Designing a helical minibinder for adenylyl-sulfate kinase

This site on adenylyl-sulfate kinase posed a problem of mixed chemistry. Its helices exposed leucine, valine and phenylalanine side chains among arginines, asparagines and acidic residues. A binder had to cover the nonpolar surface without stranding the neighboring polar groups away from water. All structures and effects on binding described here were predicted by computation, and none was measured.

Target sequence: MSSQGFVIWFTGLSGSGKSTLAEALAPVLRERGRNVEILDGDIVRTNLSKGLGFSKEDRDTNIRRIGFVASLLARNGVGVITAAISPYQEIRDENRAMTEGDGAVFVEVHAAATVEQCEARDVKGLYAKARAGEIKGFTGIDDPYEEPPSPEVRCETGLDSEERSLDQILEYLESRGLIGKAQS

Starting binder sequence: QPSASLQRFIRQLRKLMKQMNSEELQEFKQFLEELMERNGLSEQDIEEFRRAMQEARQDKEEEAADDYV

Backbone model:
């Protein structure tokens, strides 16, 4: 019997640490014997987001496309990591239902750094531009972010180290039998 | 014979494809096939995906034909 597939669905504000955690997580999962795909960044922009603008409808469509691809891979035993902001609970729940309906496991991981914490870091200056009105529809400033009410894992990324957040995720995956424990 | 699981998969694929033109659809198909191959999915799994794509395209063509007067 092949390994059970799963989707690790990160959600959280821009700058909350989602992509950093996703990039740190993937090699650990591969070392533990899993096929892993990350659906984030350039892969999504190049292959899934074509023809889409920045309207809510287009952003929801983008998230639905990511969810479909993730579910397809997971039903075939792949471990999939996604790291889009994915601000709306309804769309995240839709993707959860698709994944679980195919018999794979959906692991929602909330990177829970607050707007204040992300804004204080603001490495790329995006929050400053959003506050100045140079960026419209910025999640957490003038567009809503709907926090997951019951994520499988909540990482306090504004307070905890990357290592601690990574350990939380790995402990959860181990507890569900999705990966084995670390071995030398 | 299509199972309930396969029918659900085809319905989701139809929804996703409704707003793609032919070029976008071909690129999407190629991307998914590359992902499936890279992750070691069998030829049987890939062929099942191809059939689902064909059925979804066939339904799109039938809808266009029904609009003809």
């Amino acid at each position: 019997m092949s390994s059970q597939g799963f989707v690790i669905w990160f959600t959280g504000l821009s700058g909350s640490g989602k992509s950093t955690l996703a990039e740190a997580l993937a090699p650990v999962l591969r070392e533990r014997g899993r096929n892993v795909e990350i659906l984030d960044g350039d892969i999504v922009r190049t292959n899934l987001s074509k023809g889409l603008g920045f309207s809510k409808e287009d952003r929801d469509t983008n998230i639905r496309r990511i969810g479909f691809v993730a579910s397809l891979l997971a039903r075939n035993g792949v471990g999939v990591i996604t790291a889009a902001i994915s601000p709306y609970q309804e769309i995240r729940d839709e993707n959860r239902a698709m994944t679980e309906g195919d018999g794979a496991v959906f692991v929602e991981v909330h990177a829970a750094a607050t707007v204040e914490q992300c804004e204080a870091r603001d490495v790329k200056g995006l929050y400053a531009k959003a506050r100045a009105g140079e960026i419209k529809g910025f999640t957490g400033i003038d567009d809503p972010y709907e926090e997951p009410p019951s994520p499988e894992v909540r990482c306090e990324t504004g307070l905890d180290s990357e290592e601690r957040s990574l350990d939380q995720i790995l402990e959860y995956l181990e507890s569900r039998g999705l990966i084995g424990k670390a071995q030398s | 014979q299509p199972s309930a699981s396969l029918q659900r998969f085809i319905r989701q694929l139809r929804k996703l494809m409704k707003q793609m033109n032919s070029e976008e659809l071909q690129e999407f198909k190629q991307f998914l096939e590359e992902l499936m191959e890279r992750n070691g999915l069998s030829e049987q799994d890939i062929e099942e995906f191809r059939r689902a794509m064909q059925e979804a395209r066939q339904d799109k063509e039938e809808e266009a034909a029904d609009d003809y007067v």

The binder had 69 residues and three helices. Each candidate carried one substitution in the binder and was compared with the template, meaning the best design up to that point.

Candidate 1. With Asn39→Tyr, predicted binding was stronger. In binder helix 2, the asparagine had hydrogen-bonded to target Asn35 and Glu37 and lain against Glu37 and Val78. Tyrosine kept the Glu37 bond, bonded to the Val36 backbone and extended the packing to Asn35 and Leu73. A polar ring probably suited this partly nonpolar patch. Elsewhere, binder Ser42 gained a backbone hydrogen bond to target Asn76, Asp45 formed a salt bridge with target Arg75, and Leu41 replaced Leu32 against target Leu72. This became the template.

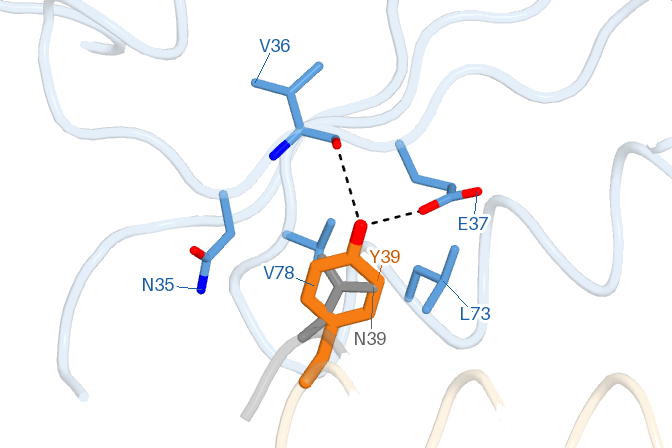
Asn39→Tyr, with the old side chain gray, the new one orange, and target Asn35, Val36, Glu37, Leu73 and Val78 blue. In every panel, a dashed line is a polar contact in that particular model; the discussion ignores those that don't recur across predictions.

Candidate 2. Leu41→Ile left predicted binding about the same. This loop leucine had touched target Leu72 and Asn76, whereas isoleucine, which branches nearer the backbone, reached only Asn76. Binder Leu35 gained contact with target Glu37, perhaps offsetting the loss. Leu41 stayed.

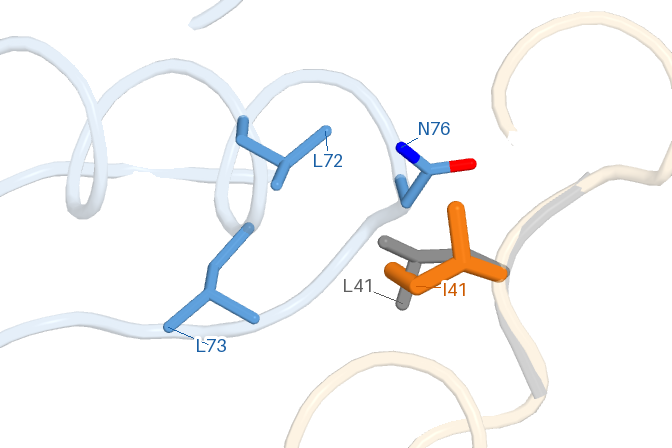
Leu41→Ile beside target Leu72, Leu73 and Asn76.

Candidate 3. Phe9→Leu was predicted to strengthen binding. The ring in binder helix 1 had rested on target Phe68, Leu72 and Arg75, while leucine met Phe68 and Met98. Binder Ser5 now settled against target Asp102, and Leu6 against Arg75. The smaller hydrophobic side chain may have let the helix seat more closely. It joined Tyr39 in the template.

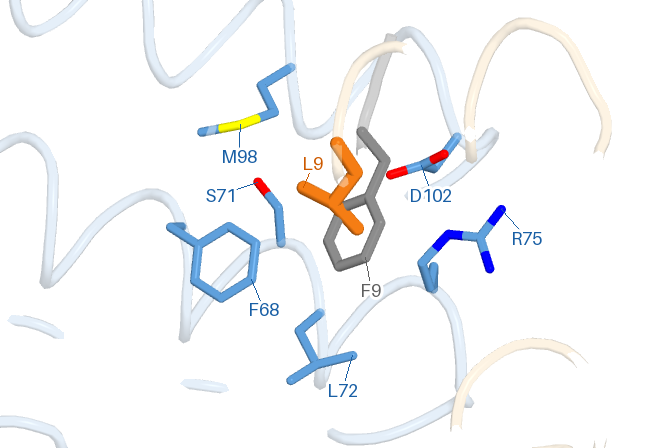
Phe9→Leu among target Phe68, Leu72, Arg75, Met98 and Asp102.

Candidate 4. Glu27→Arg made no appreciable difference to predicted binding. The glutamate in binder helix 2 had formed a salt bridge with target Lys50. Arginine instead lay along Thr46 and Asn47 and hydrogen-bonded to the latter, apparently an even trade. Glu27 was retained.

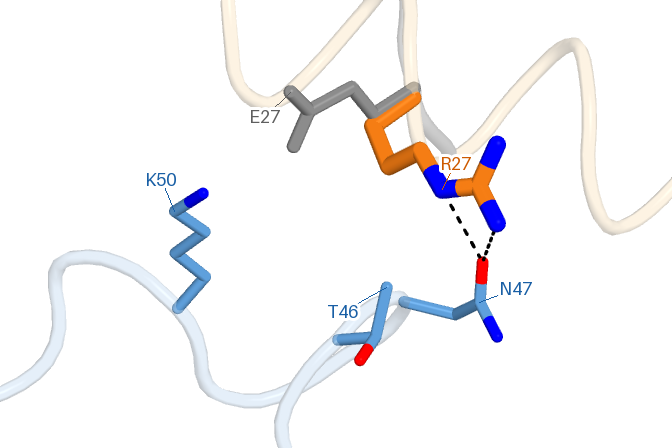
Glu27→Arg near target Thr46, Asn47 and Lys50.

Candidate 5. After Phe49→Leu, predicted binding was stronger. From binder helix 3, phenylalanine had touched target Phe68 and Leu72. Leucine kept only Leu72, but binder Phe31 gained contact with target Val69. Removing bulk may have helped neighboring side chains fit, although the contacts alone did not establish this. Leu49 was carried forward.

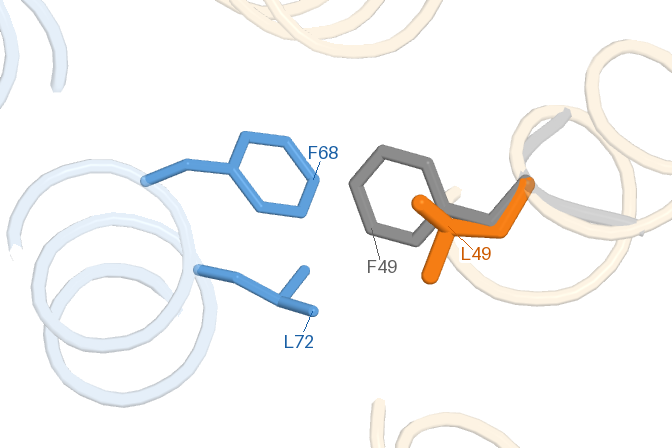
Phe49→Leu next to target Phe68 and Leu72.

Candidate 6. Predicted binding was essentially unchanged by Leu41→Val. Like isoleucine, the shorter valine stayed against target Asn76 and lost Leu72. Together, the two results suggested that reaching Leu72 from this loop mattered little. The template kept leucine.

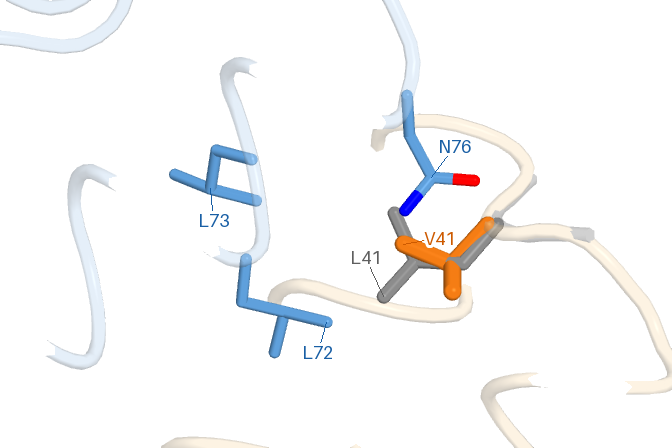
Leu41→Val beside target Leu72, Leu73 and Asn76.

Candidate 7. Arg57→Ile had no clear effect on predicted binding. Neither side chain at this position in binder helix 3 made lasting contact with the target, so exchanging a charge for a hydrocarbon probably left the interface undisturbed. Arg57 remained.

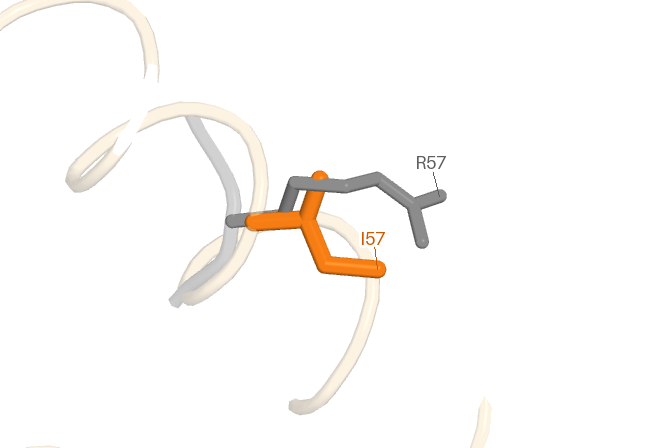
Arg57→Ile, with no target residue near enough to be drawn.

Candidate 8. Glu27→Arg, now on the template containing Leu49, again left predicted binding level. Glutamate had packed against target Lys50 and paired with its charge. Arginine lay on Thr46 and Asn47, this time without the hydrogen bond, and brought positive charge near Lys50. The contacts did not explain why this was tolerated. Glu27 stayed.

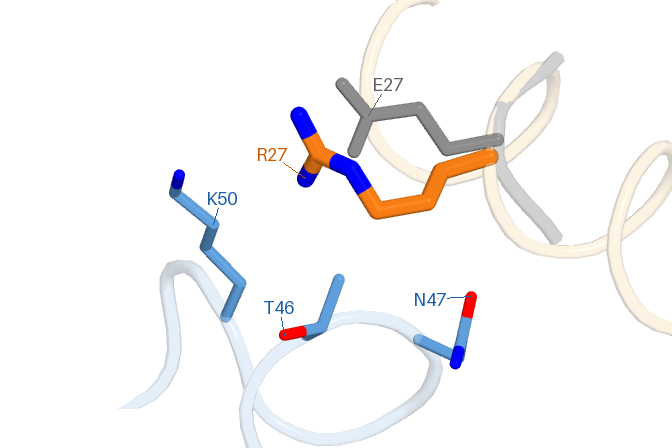
Glu27→Arg with target Thr46, Asn47 and Lys50.

Candidate 9. For Phe28→Met, predicted binding was comparable to the template's. The ring in binder helix 2 had spanned target Leu48 and Phe68, whereas methionine touched only Leu48. A flexible nonpolar chain seemed sufficient, perhaps because other binder residues still covered Phe68. The substitution was not adopted.

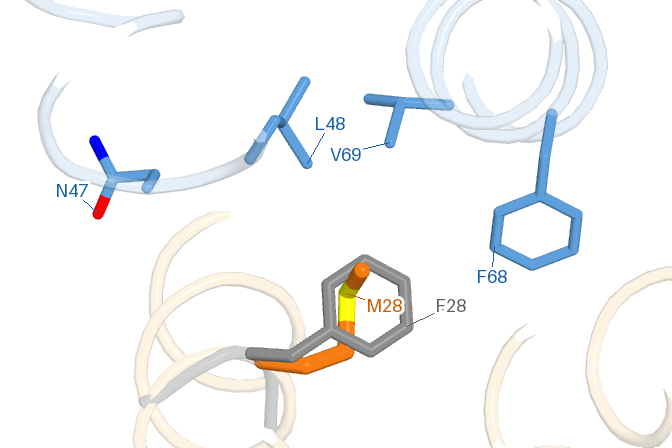
Phe28→Met near target Asn47, Leu48, Phe68 and Val69.

Candidate 10. Glu24→Ala was predicted to be roughly neutral for binding. The glutamate in binder helix 2 had only grazed target Lys50 and Gly51, so its charge probably contributed little. Alanine rested against Lys50, while binder Phe31 lost target Val69. The template was unchanged.

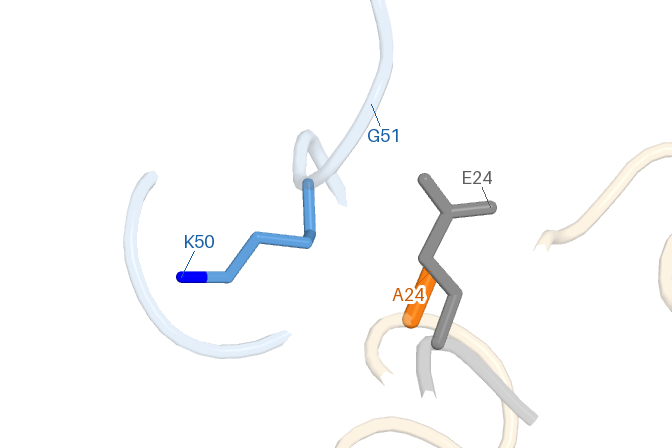
Glu24→Ala beside target Lys50 and Gly51.

Candidate 11. Gln12→Arg neither strengthened nor weakened predicted binding appreciably. In binder helix 1, glutamine had leaned on target Met98. Arginine kept that contact, reached Phe68 and Glu94, and formed a salt bridge with Glu94. It also approached the positive target Arg64, whose repulsion may have canceled the gain. Gln12 was kept.

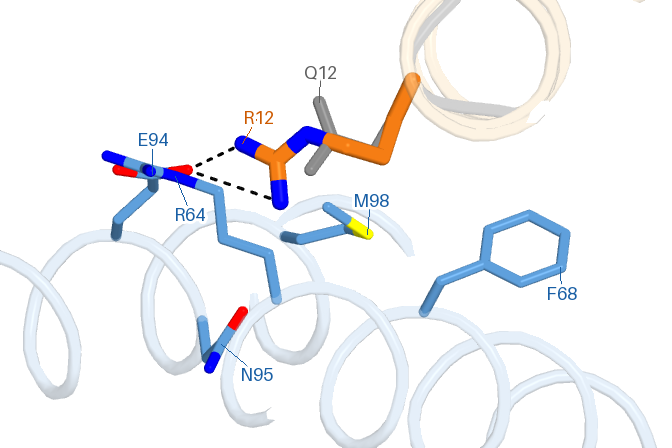
Gln12→Arg among target Arg64, Phe68, Glu94 and Met98.

Candidate 12. With Tyr39→His, predicted binding held steady. Histidine preserved the packing on target Asn35, Glu37, Leu73 and Val78 and the hydrogen bond to Glu37, but bonded to Asn35 instead of the Val36 backbone. Binder Leu35 also gained contact with Glu37. This suggested that a polar ring mattered more than tyrosine's particular bond to Val36. Tyr39 remained.

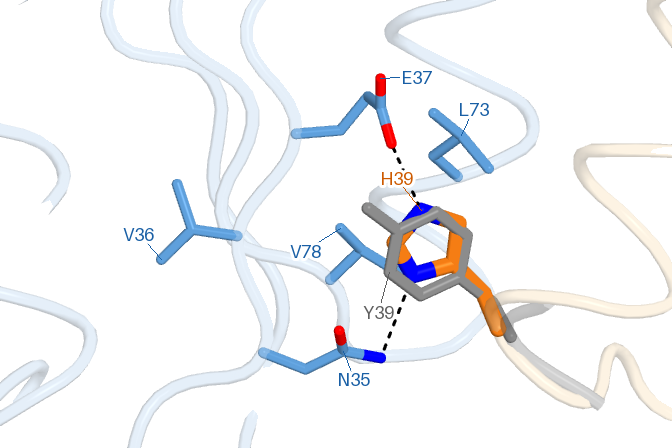
Tyr39→His against target Asn35, Val36, Glu37, Leu73 and Val78.

Candidate 13. Ser42→Leu produced little change in predicted binding. Both residues at this binder loop position made a backbone hydrogen bond to target Asn76, and leucine added no packing. Binder Ser5 lost its bond to target Arg75, at no evident cost. Serine was retained.

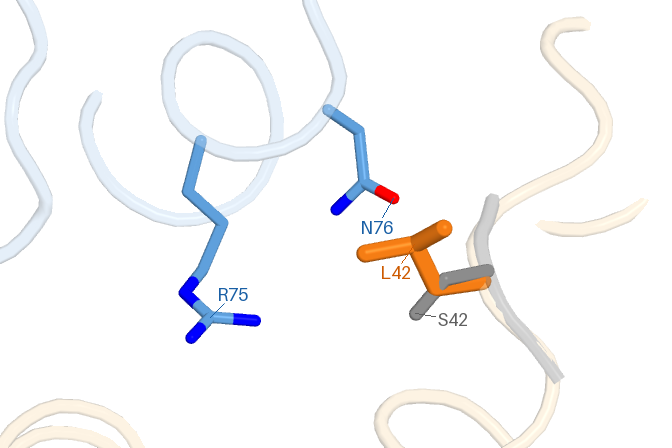
Ser42→Leu near target Arg75 and Asn76.

Candidate 14. Predicted binding stayed much the same with Ser5→Thr. In binder helix 1, both residues hydrogen-bonded to target Arg75 and Asp102 and sat against Asp102. A hydroxyl can both donate and accept hydrogen bonds, which suited these opposite charges, and the extra methyl found no new partner. Ser5 stayed.

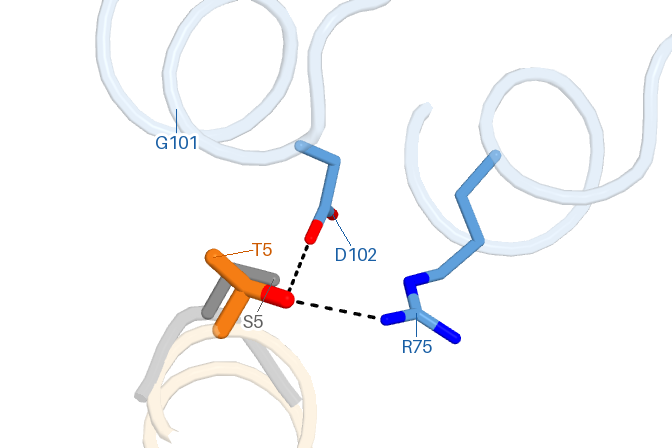
Ser5→Thr beside target Arg75, Gly101 and Asp102.

Candidate 15. Glu24→Met did not noticeably shift predicted binding. Like glutamate, methionine merely brushed target Lys50 and Gly51, and its added contact with Arg65 was just as faint. Taken with the alanine result, this suggested a peripheral position with little chemical preference. Glu24 was kept.

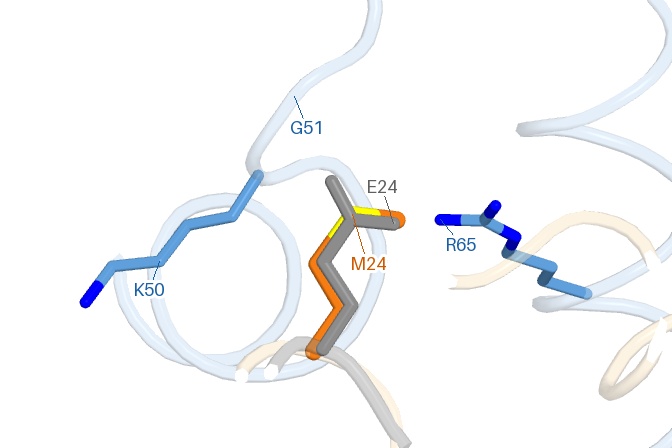
Glu24→Met near target Lys50, Gly51 and Arg65.

The best design overall was candidate 5, carrying Phe9→Leu/Asn39→Tyr/Phe49→Leu. Its predicted binding was much stronger than the starting binder's, and its interface was modeled with confidence.

Final binder sequence: QPSASLQRLIRQLRKLMKQMNSEELQEFKQFLEELMERYGLSEQDIEELRRAMQEARQDKEEEAADDYV

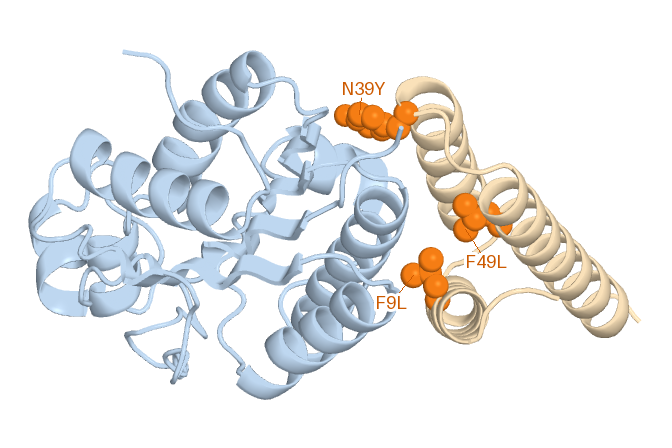
The final complex, with the target pale blue, the binder pale orange and the side chains that differ from the start shown as orange spheres.

The predictions favored a closely fitted hydrophobic center. Binder Leu9, Leu13, Leu16, Phe28 and Leu32 surrounded target Phe68, while Leu9, Leu41 and Leu49 met Leu72. Binder Phe31 covered target Ile43, Asn47, Leu48 and Val69, and Leu35 covered Leu73. Leucine was preferred at positions 9 and 49, while position 28 accepted methionine and position 41 isoleucine or valine. At position 39, the predictions favored a ring able to hydrogen-bond to target Glu37, either tyrosine or histidine.

Around this center, the modeled interface had a small hydroxyl side chain at binder position 5 and salt bridges from binder Glu27, Arg38 and Asp45 to target Lys50, Glu37 and Arg75, respectively. Of these bridges only the first was probed, and it appeared dispensable. The predictions argued against phenylalanine at 9 or 49 and asparagine at 39. They also gave no reason to add hydrophobic groups at 24, 42 or 57, or to place arginine at 12 or 27, near the target's own positive charges.